# Minibinder design against a Colletotrichum Nudix hydrolase domain-containing protein

The target is a Nudix hydrolase domain-containing protein from Colletotrichum, possibly a single domain of it.

Target sequence: MAPSALPEEPQMFITSCGTVTVDLNARRVLLVYNKRHRIHQLPKGRKNIGEDLLAAALRETREETGVVVTPIPLQIRTRATPADAPPGAPDITEETDSTEPVAVCHYPDPNSGAMKMVFYFVVEGRSGLAPNGWTGEDRSKFDIIWVDFAEAADKLAFKEDGMVVTKALEDLRVSGYDA

Starting binder sequence: MTLKEKVLEIFKNFFGIDDDNEDNFTITRDDDGIIEVISKDGRYVSLFTKNGKKLLSILFFYDR

In silico complex, binder last:
């Protein structure tokens, strides 16, 4: 018999949002260096109560890195629906200018054991600008590095982060960007 | 039941996949012994320890 589909209690979930941030002109991916664990990661953090997923991803990236980012429209299919979709709209939409997440990772949070979901978005930033919005707390925890597209996935400590970067770069390529 | 069959079963149950053709799934092991299961379309991924314990799952929202 299949397990029940009853929802988990709210304290059993952590909803986090992160980004694959690229500089398309420089062909580089933004990574954070976690000073405590001495590993490279993608920017990510918990959403606030009532915050939209995309908004949380943009805010967390800016706070952790000082890089101001904007979503990149992708020419990819989605099961998300257009806001004006009539009843009976197709189950899959070919989305011009999609800013939906490209991946969600599910795993137990190592500190609390709560089920963690990390939604990843593909966003654009510019390398070489002065930091803007980098919080002092996060600056004490993270350094940043911009890594060439070809090297970024292998630089990341977690295999799943590398897979997300690889997928994001492929989505950029199929969308017509020079990735 | 082999380890490959076990991890594939766990993978299919997690994502609700009803496909018995094992050629539609790729199972590989990396240098650290992590077992990777990927659906044919690349949308579903799970990673397992060398002993078959599920570590995480990834849903890519687009076909690859």
């Amino acid at each position: 018999m299949a397990p029940s589909a009853l929802p988990e209690e709210p304290q059993m979930f952590i909803t986090s949002c992160g980004t694959v941030t690229v500089d398309l002109n420089a062909r580089r991916v933004l990574l954070v260096y976690n000073k405590r664990h001495r590993i490279h990661q993608l920017p990510k953090g918990r959403k606030n109560i009532g915050e939209d997923l995309l908004a949380a991803a943009l805010r967390e990236t800016r706070e952790e890195t000082g890089v101001v980012v904007t979503p990149i429209p992708l020419q990819i299919r989605t099961r998300a629906t257009p806001a004006d979709a009539p009843p009976g709209a197709p189950d899959i939409t070919e989305e011009t200018d999609s800013t939906e997440p490209v991946a969600v990772c599910h795993y137990p949070d190592p500190n609390s054991g709560a089920m963690k979901m990390v939604f990843y978005f593909v966003v654009e930033g510019r390398s070489g600008l002065a930091p803007n919005g980098w919080t002092g707390e996060d600056r004490s925890k993270f350094d940043i590095i911009w890594v060439d597209f070809a090297e970024a996935a292998d630089k990341l400590a977690f295999k799943e982060d590398g897979m997300v970067v690889t997928k994001a770069l492929e989505d950029l390529r199929v969308s017509g960007y020079d990735a | 039941m082999t380890l490959k069959e076990k991890v594939l079963e766990i993978f299919k149950n997690f994502f609700g996949i009803d496909d018995d053709n094992e050629d539609n799934f790729t199972i590989t092991r990396d240098d650290d012994g992590i077992i990777e299961v990927i659906s044919k379309d690349g949308r579903y991924v799970s990673l397992f320890t060398k002993n078959g314990k599920k570590l995480l799952s990834i849903l890519f929202f687009y076909d690859r």

All structures and binding outcomes here are computed predictions, not measurements.

## 1. S57F

Each step is compared with the template, the best design so far, which at first is the starting binder. Binder S57, in the fourth strand, makes a backbone-to-backbone hydrogen bond with target H106. With phenylalanine there, the design scores far below the template and has no reliable docked position. The backbone bond does not itself require serine, so the likely trouble is a bulky ring crowding the place where the strands pair.

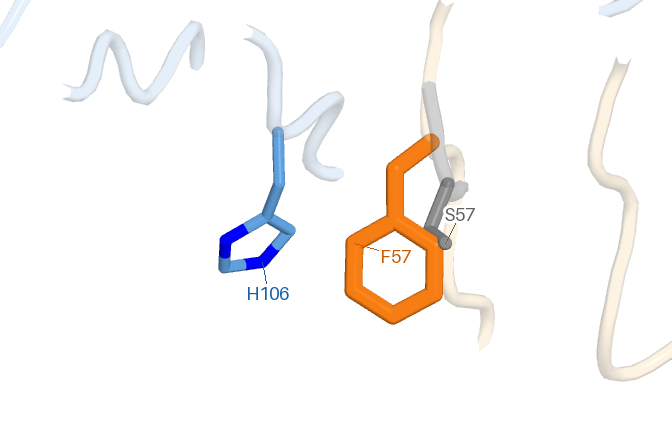
S57F beside target H106, overlaid on the template's pose, with the old side chain gray, the new one orange and target residues blue. Each close-up shows one of several predicted models, with close polar atoms joined by dashes; a bond that most other predictions lack is treated as absent in the text.

## 2. D63E

Binder D63, in the C-terminal loop, rests against target R77 and forms a salt bridge with it. The swap leaves the design about level with the template, which stays. E63 only grazes R77, while binder E36 gains a salt bridge to target K159 and binder Y62 reaches target L74. These gains may offset the loss, or the original bridge may contribute little.

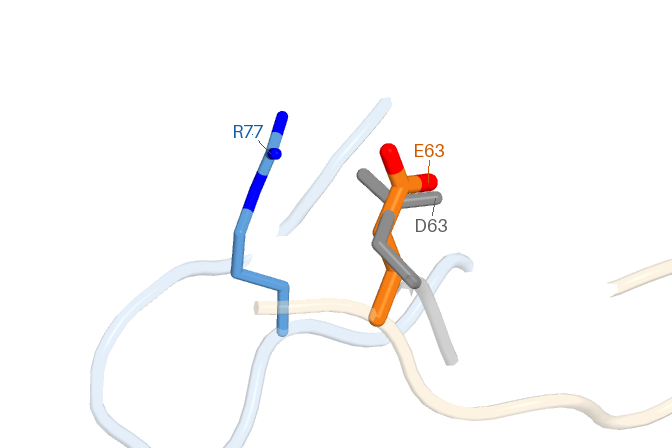
D63E with target R77.

## 3. D63N

This swap keeps the size of binder D63 but removes the charge that pairs with target R77. The result is roughly a tie, and aspartate is retained. N63 hydrogen-bonds to target D171 instead, suggesting that this end of the binder can settle on different polar partners.

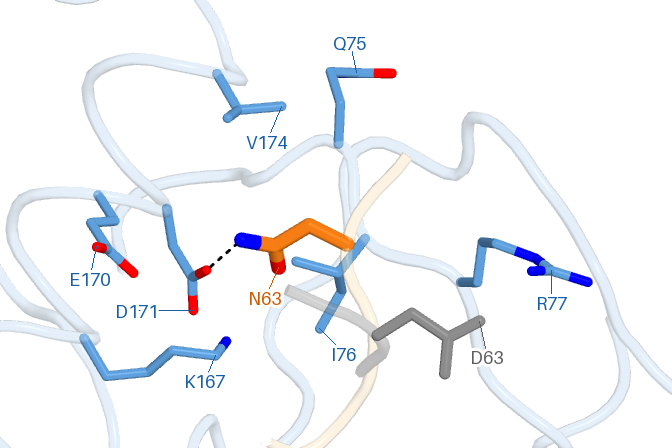
D63N near target R77, E170 and D171, with the old binder overlaid on the new pose.

## 4. F60Y

Binder F60, in the fourth strand, lies against target A103 and the helix residues M163, V164 and K167. Adding a hydroxyl puts the design far below the template, and its placement on the target becomes uncertain. This largely nonpolar site probably has neither room nor a hydrogen-bond partner for the extra group.

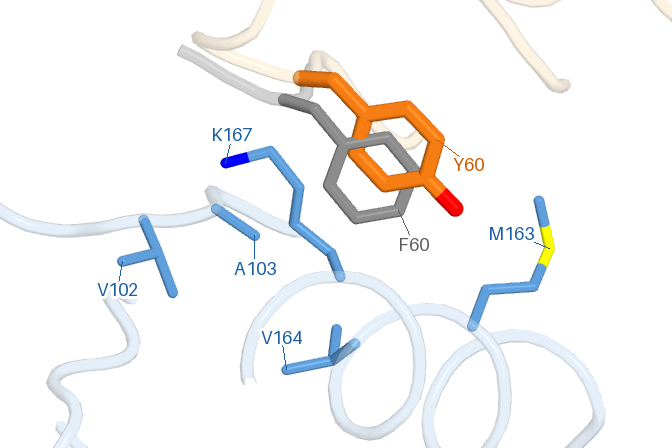
F60Y among target V102, A103, M163, V164 and K167.

## 5. E36Q

Binder E36, in the second strand, only brushes target K159 and M163. The glutamine variant scores far below the template, with no dependable binding mode. Such light contacts do not explain so large a drop. Attraction to K159 may matter more than they suggest, since the two residues form a salt bridge in step 2.

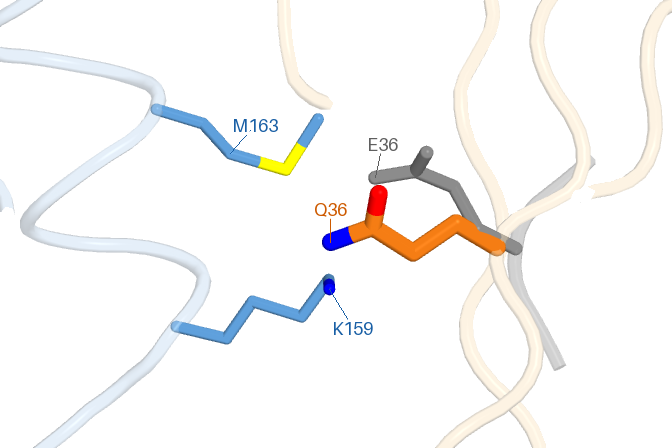
E36Q near target K159 and M163, overlaid on the template's pose.

## 6. F60L

Leucine replaces the ring of binder F60 that sits against target A103, M163, V164 and K167. This design also falls far below the template and cannot be docked with confidence. Being hydrophobic is evidently not enough. Taken with F60Y, the result suggests a site that needs both the shape of phenylalanine and its nonpolar surface.

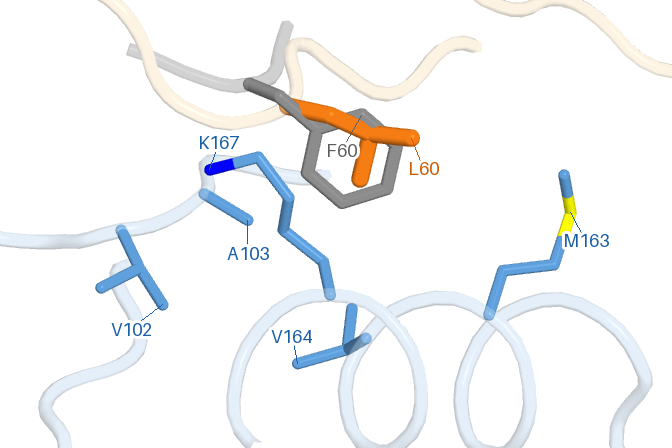
F60L among target V102, A103, M163, V164 and K167, overlaid on the template's pose.

## 7. L56I+F60Y+Y62F

Binder L56, in the fourth strand, touches target E160, and binder F60 occupies the site by target M163 and V164. Binder Y62, in the terminal loop, lies on target I76, P101, V102 and K167 and hydrogen-bonds to the backbone of E100 and P101.

Together the swaps score far below the template, leaving no trustworthy pose. F60Y causes a similar drop alone and could account for this one, so the step says little about L56I or Y62F.

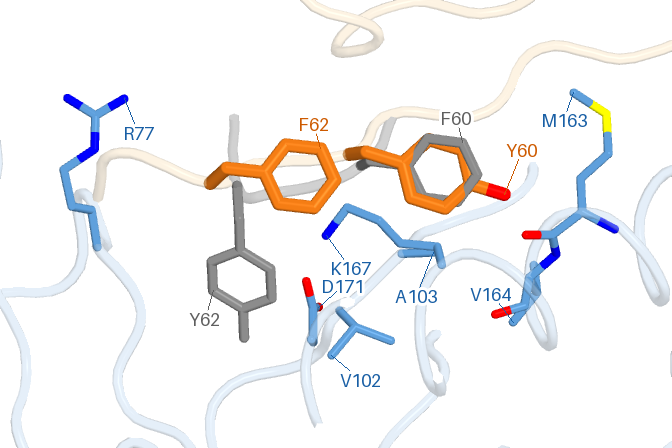
Y62F and F60Y near target R77, V102, M163, K167 and D171, overlaid on the template's pose.

## 8. E36R+F61Y+R64I

Binder E36 lightly touches target K159 and M163. Binder F61, just past the fourth strand, covers target P101 through V104 and makes a backbone hydrogen bond with V102. The binder's last residue, R64, forms a salt bridge with target E170.

The combination lands far below the template, and no convincing complex emerges. Arginine at binder position 36 could repel target K159, which would fit the E36Q result. However, the added hydroxyl and the removal of the terminal bridge are also possible causes, and this step cannot separate them.

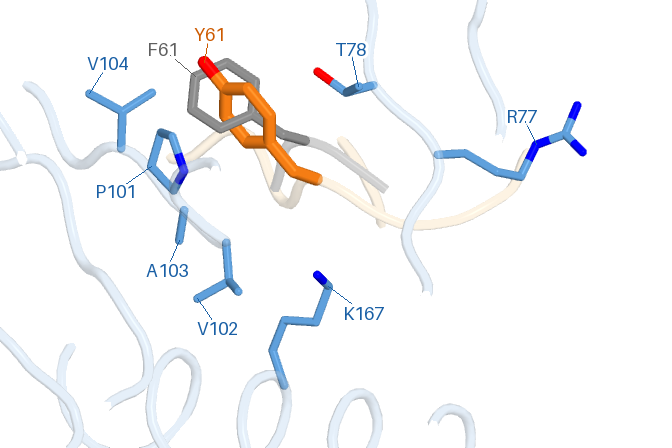
F61Y near target R77, T78, P101 through V104, and K167.

## 9. L59E

Binder L59, in the fourth strand, pairs with target V104 through the backbone and also leans its side chain on that valine. With glutamate, the design scores above the template and replaces it.

E59 keeps the backbone bond but gives up the side-chain packing. Elsewhere, binder E36 now packs against target M163, binder R43 against target R79, and binder Y62 against target L74. The leucine contact appears dispensable, and a polar residue may let the binder seat better overall. No new contact from E59 itself explains the gain.

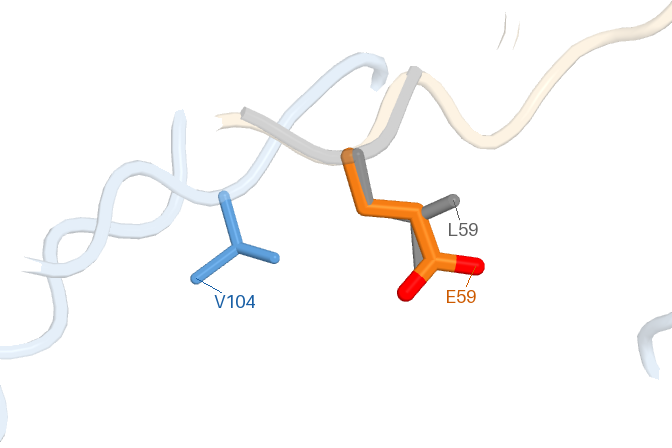
L59E beside target V104.

## 10. D63E

In the template carrying L59E, binder D63 makes a backbone hydrogen bond with target R77 and a salt bridge with target R79. Lengthening it to glutamate scores about the same, so the template stands. E63 preserves both interactions, and binder E36 adds packing against target K159. The loop seems able to accommodate either length of acid.

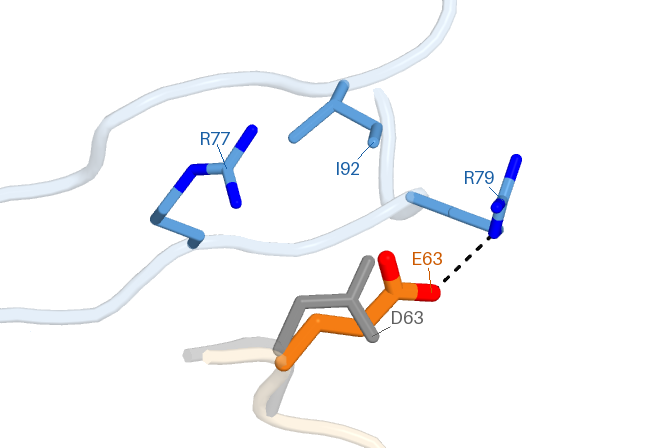
D63E near target R77, R79 and I92.

## 11. F61W

Binder F61 now contacts target F119 as well as P101 through V104, and retains its backbone bond to V102. Tryptophan sends the design far below the template.

W61 loses those contacts and instead makes a backbone hydrogen bond to target K167. Its binder neighbor Y62 also loses its packing on target L74 and its hydrogen bonds to target S98 and the E100 backbone. The larger ring probably does not fit and displaces this whole stretch of the binder.

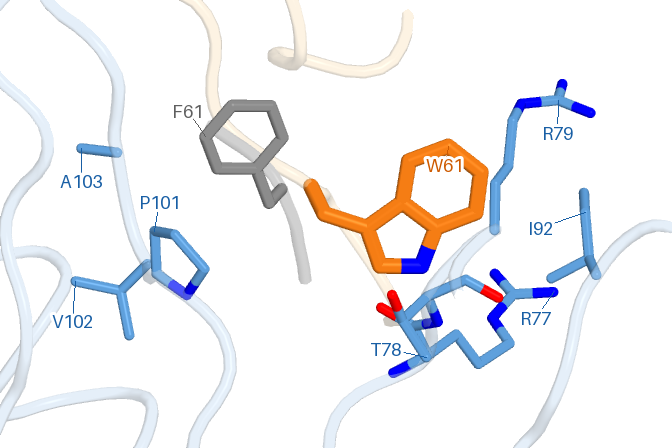
F61W near target R77 through R79, I92, and P101 through A103.

## 12. D63Q

Glutamine removes the charge from binder D63, which bonds to the backbone of target R77 and bridges to target R79. The design scores neither clearly above nor below the template, and the swap is not kept. Q63 holds the backbone bond without the salt bridge. As with asparagine earlier, the charge at this position looks optional.

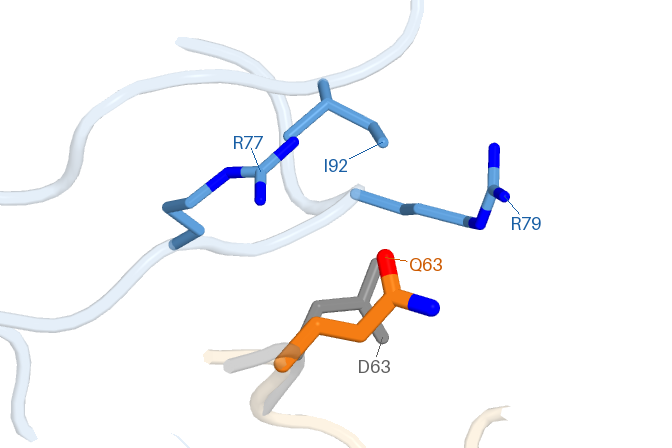
D63Q near target R77, R79 and I92.

## 13. L56A+D63E+R64N

Binder L56 touches target E160, and binder D63 engages target R77 and R79. Binder R64 makes a backbone hydrogen bond to target R77, and both packs against and forms a salt bridge with target E170. This set scores above the template, and all three swaps are carried forward alongside L59E.

A56 still touches target E160, which binder L47 now reaches too. E63 keeps the aspartate's interactions, while N64 trades the arginine's contacts for a hydrogen bond to target E170. A smaller residue at position 56 may let the binder sit closer to the target helix, and asparagine may suit the chain end. D63E alone makes little difference, which points toward the other swaps or the combination, but neither can be credited individually.

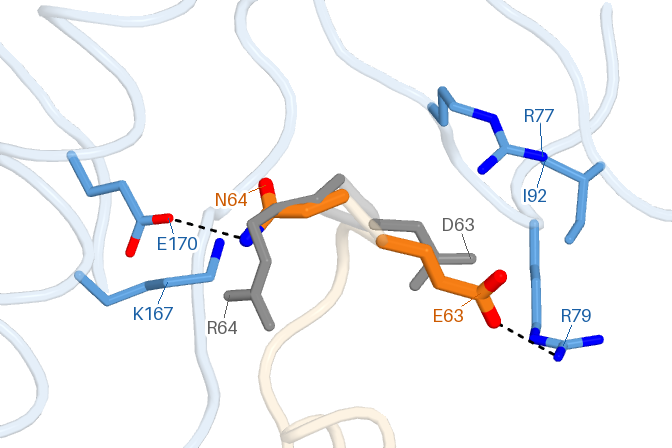
R64N and D63E near target R77, R79, I92, K167 and E170.

## 14. F14N

Binder F14, in the first helix, rests on target H106. The asparagine variant comes out about even with the template, so phenylalanine remains. N14 hardly reaches H106, but binder S57 now packs against it. The ring's contact may be minor, or the serine may partly make up for it.

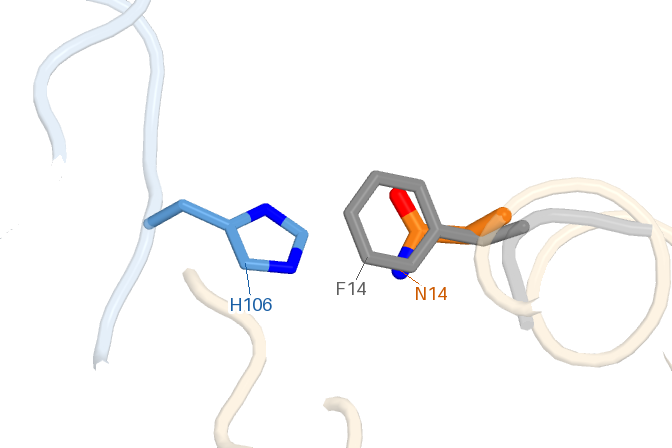
F14N beside target H106.

## 15. T49D

Binder T49 sits in a loop and has no persistent contact with the target. Aspartate here scores above the template and is adopted. D49 has no lasting target contact either, so the contacts do not explain the improvement. An effect on the loop's shape or the binder's overall charge is possible but untested.

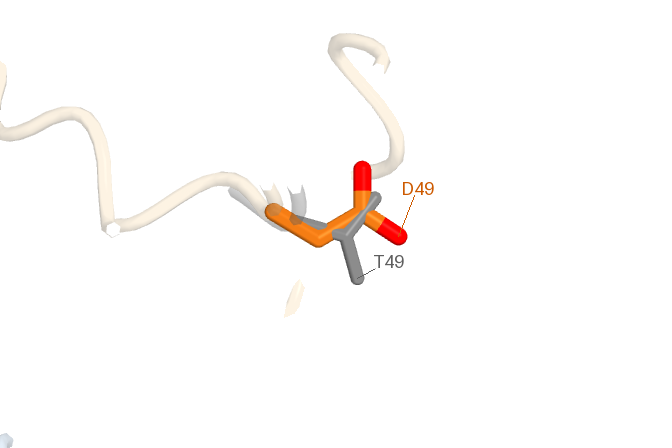
T49D, with no target residue close enough to be drawn.

## The resulting design and what the target favors

The best design carries T49D+L56A+L59E+D63E+R64N. It scores far above the starting binder, and its interface is predicted with confidence.

Final binder sequence: MTLKEKVLEIFKNFFGIDDDNEDNFTITRDDDGIIEVISKDGRYVSLFDKNGKKLASIEFFYEN

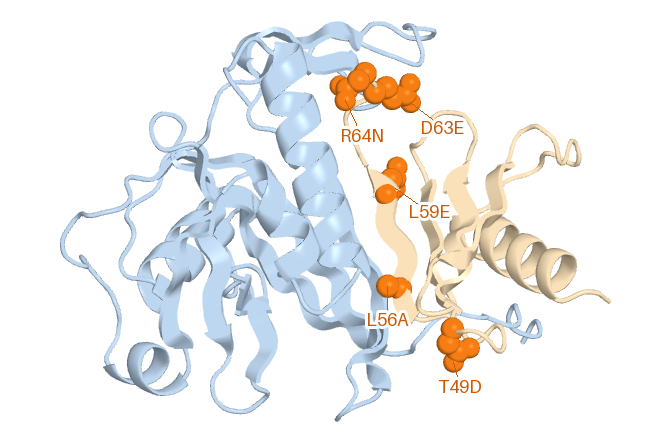
The whole final complex, with the target pale blue, the binder pale orange and the side chains that differ from the start shown as orange spheres.

The predictions favor a binder that pairs with the target's strand, using backbone hydrogen bonds from binder positions 57, 59 and 61 to target H106, V104 and V102. Along this stretch, they favor small serine over a bulky ring at position 57, and glutamate over leucine at 59.

The modelled hydrophobic core depends on phenylalanine at binder positions 60 and 61. F60 fits against target A103, M163, V164 and K167, while F61 covers target P101 through V104 and F119. Tyrosine or leucine at 60 and tryptophan at 61 are best avoided. Binder V45, L47 and I58 extend the packing over target M163, and binder Y62 reaches target L74, I76 and the E100 backbone, though none of these four is tested alone.

Near target K159, the predictions favor acidic side chains. Binder D30 and E36 both form salt bridges with it in the final model, and even the neutral amide at 36 is strongly disfavored.

The edges appear more forgiving. Binder position 63 accepts either acids or amides, and position 14 does not need its ring. Alanine at 56 and asparagine at 64 are supported only as part of a combination, with N64 ending up against target D171 and V174. Away from the interface, the predictions favor aspartate at binder position 49, for reasons the modelled contacts leave open.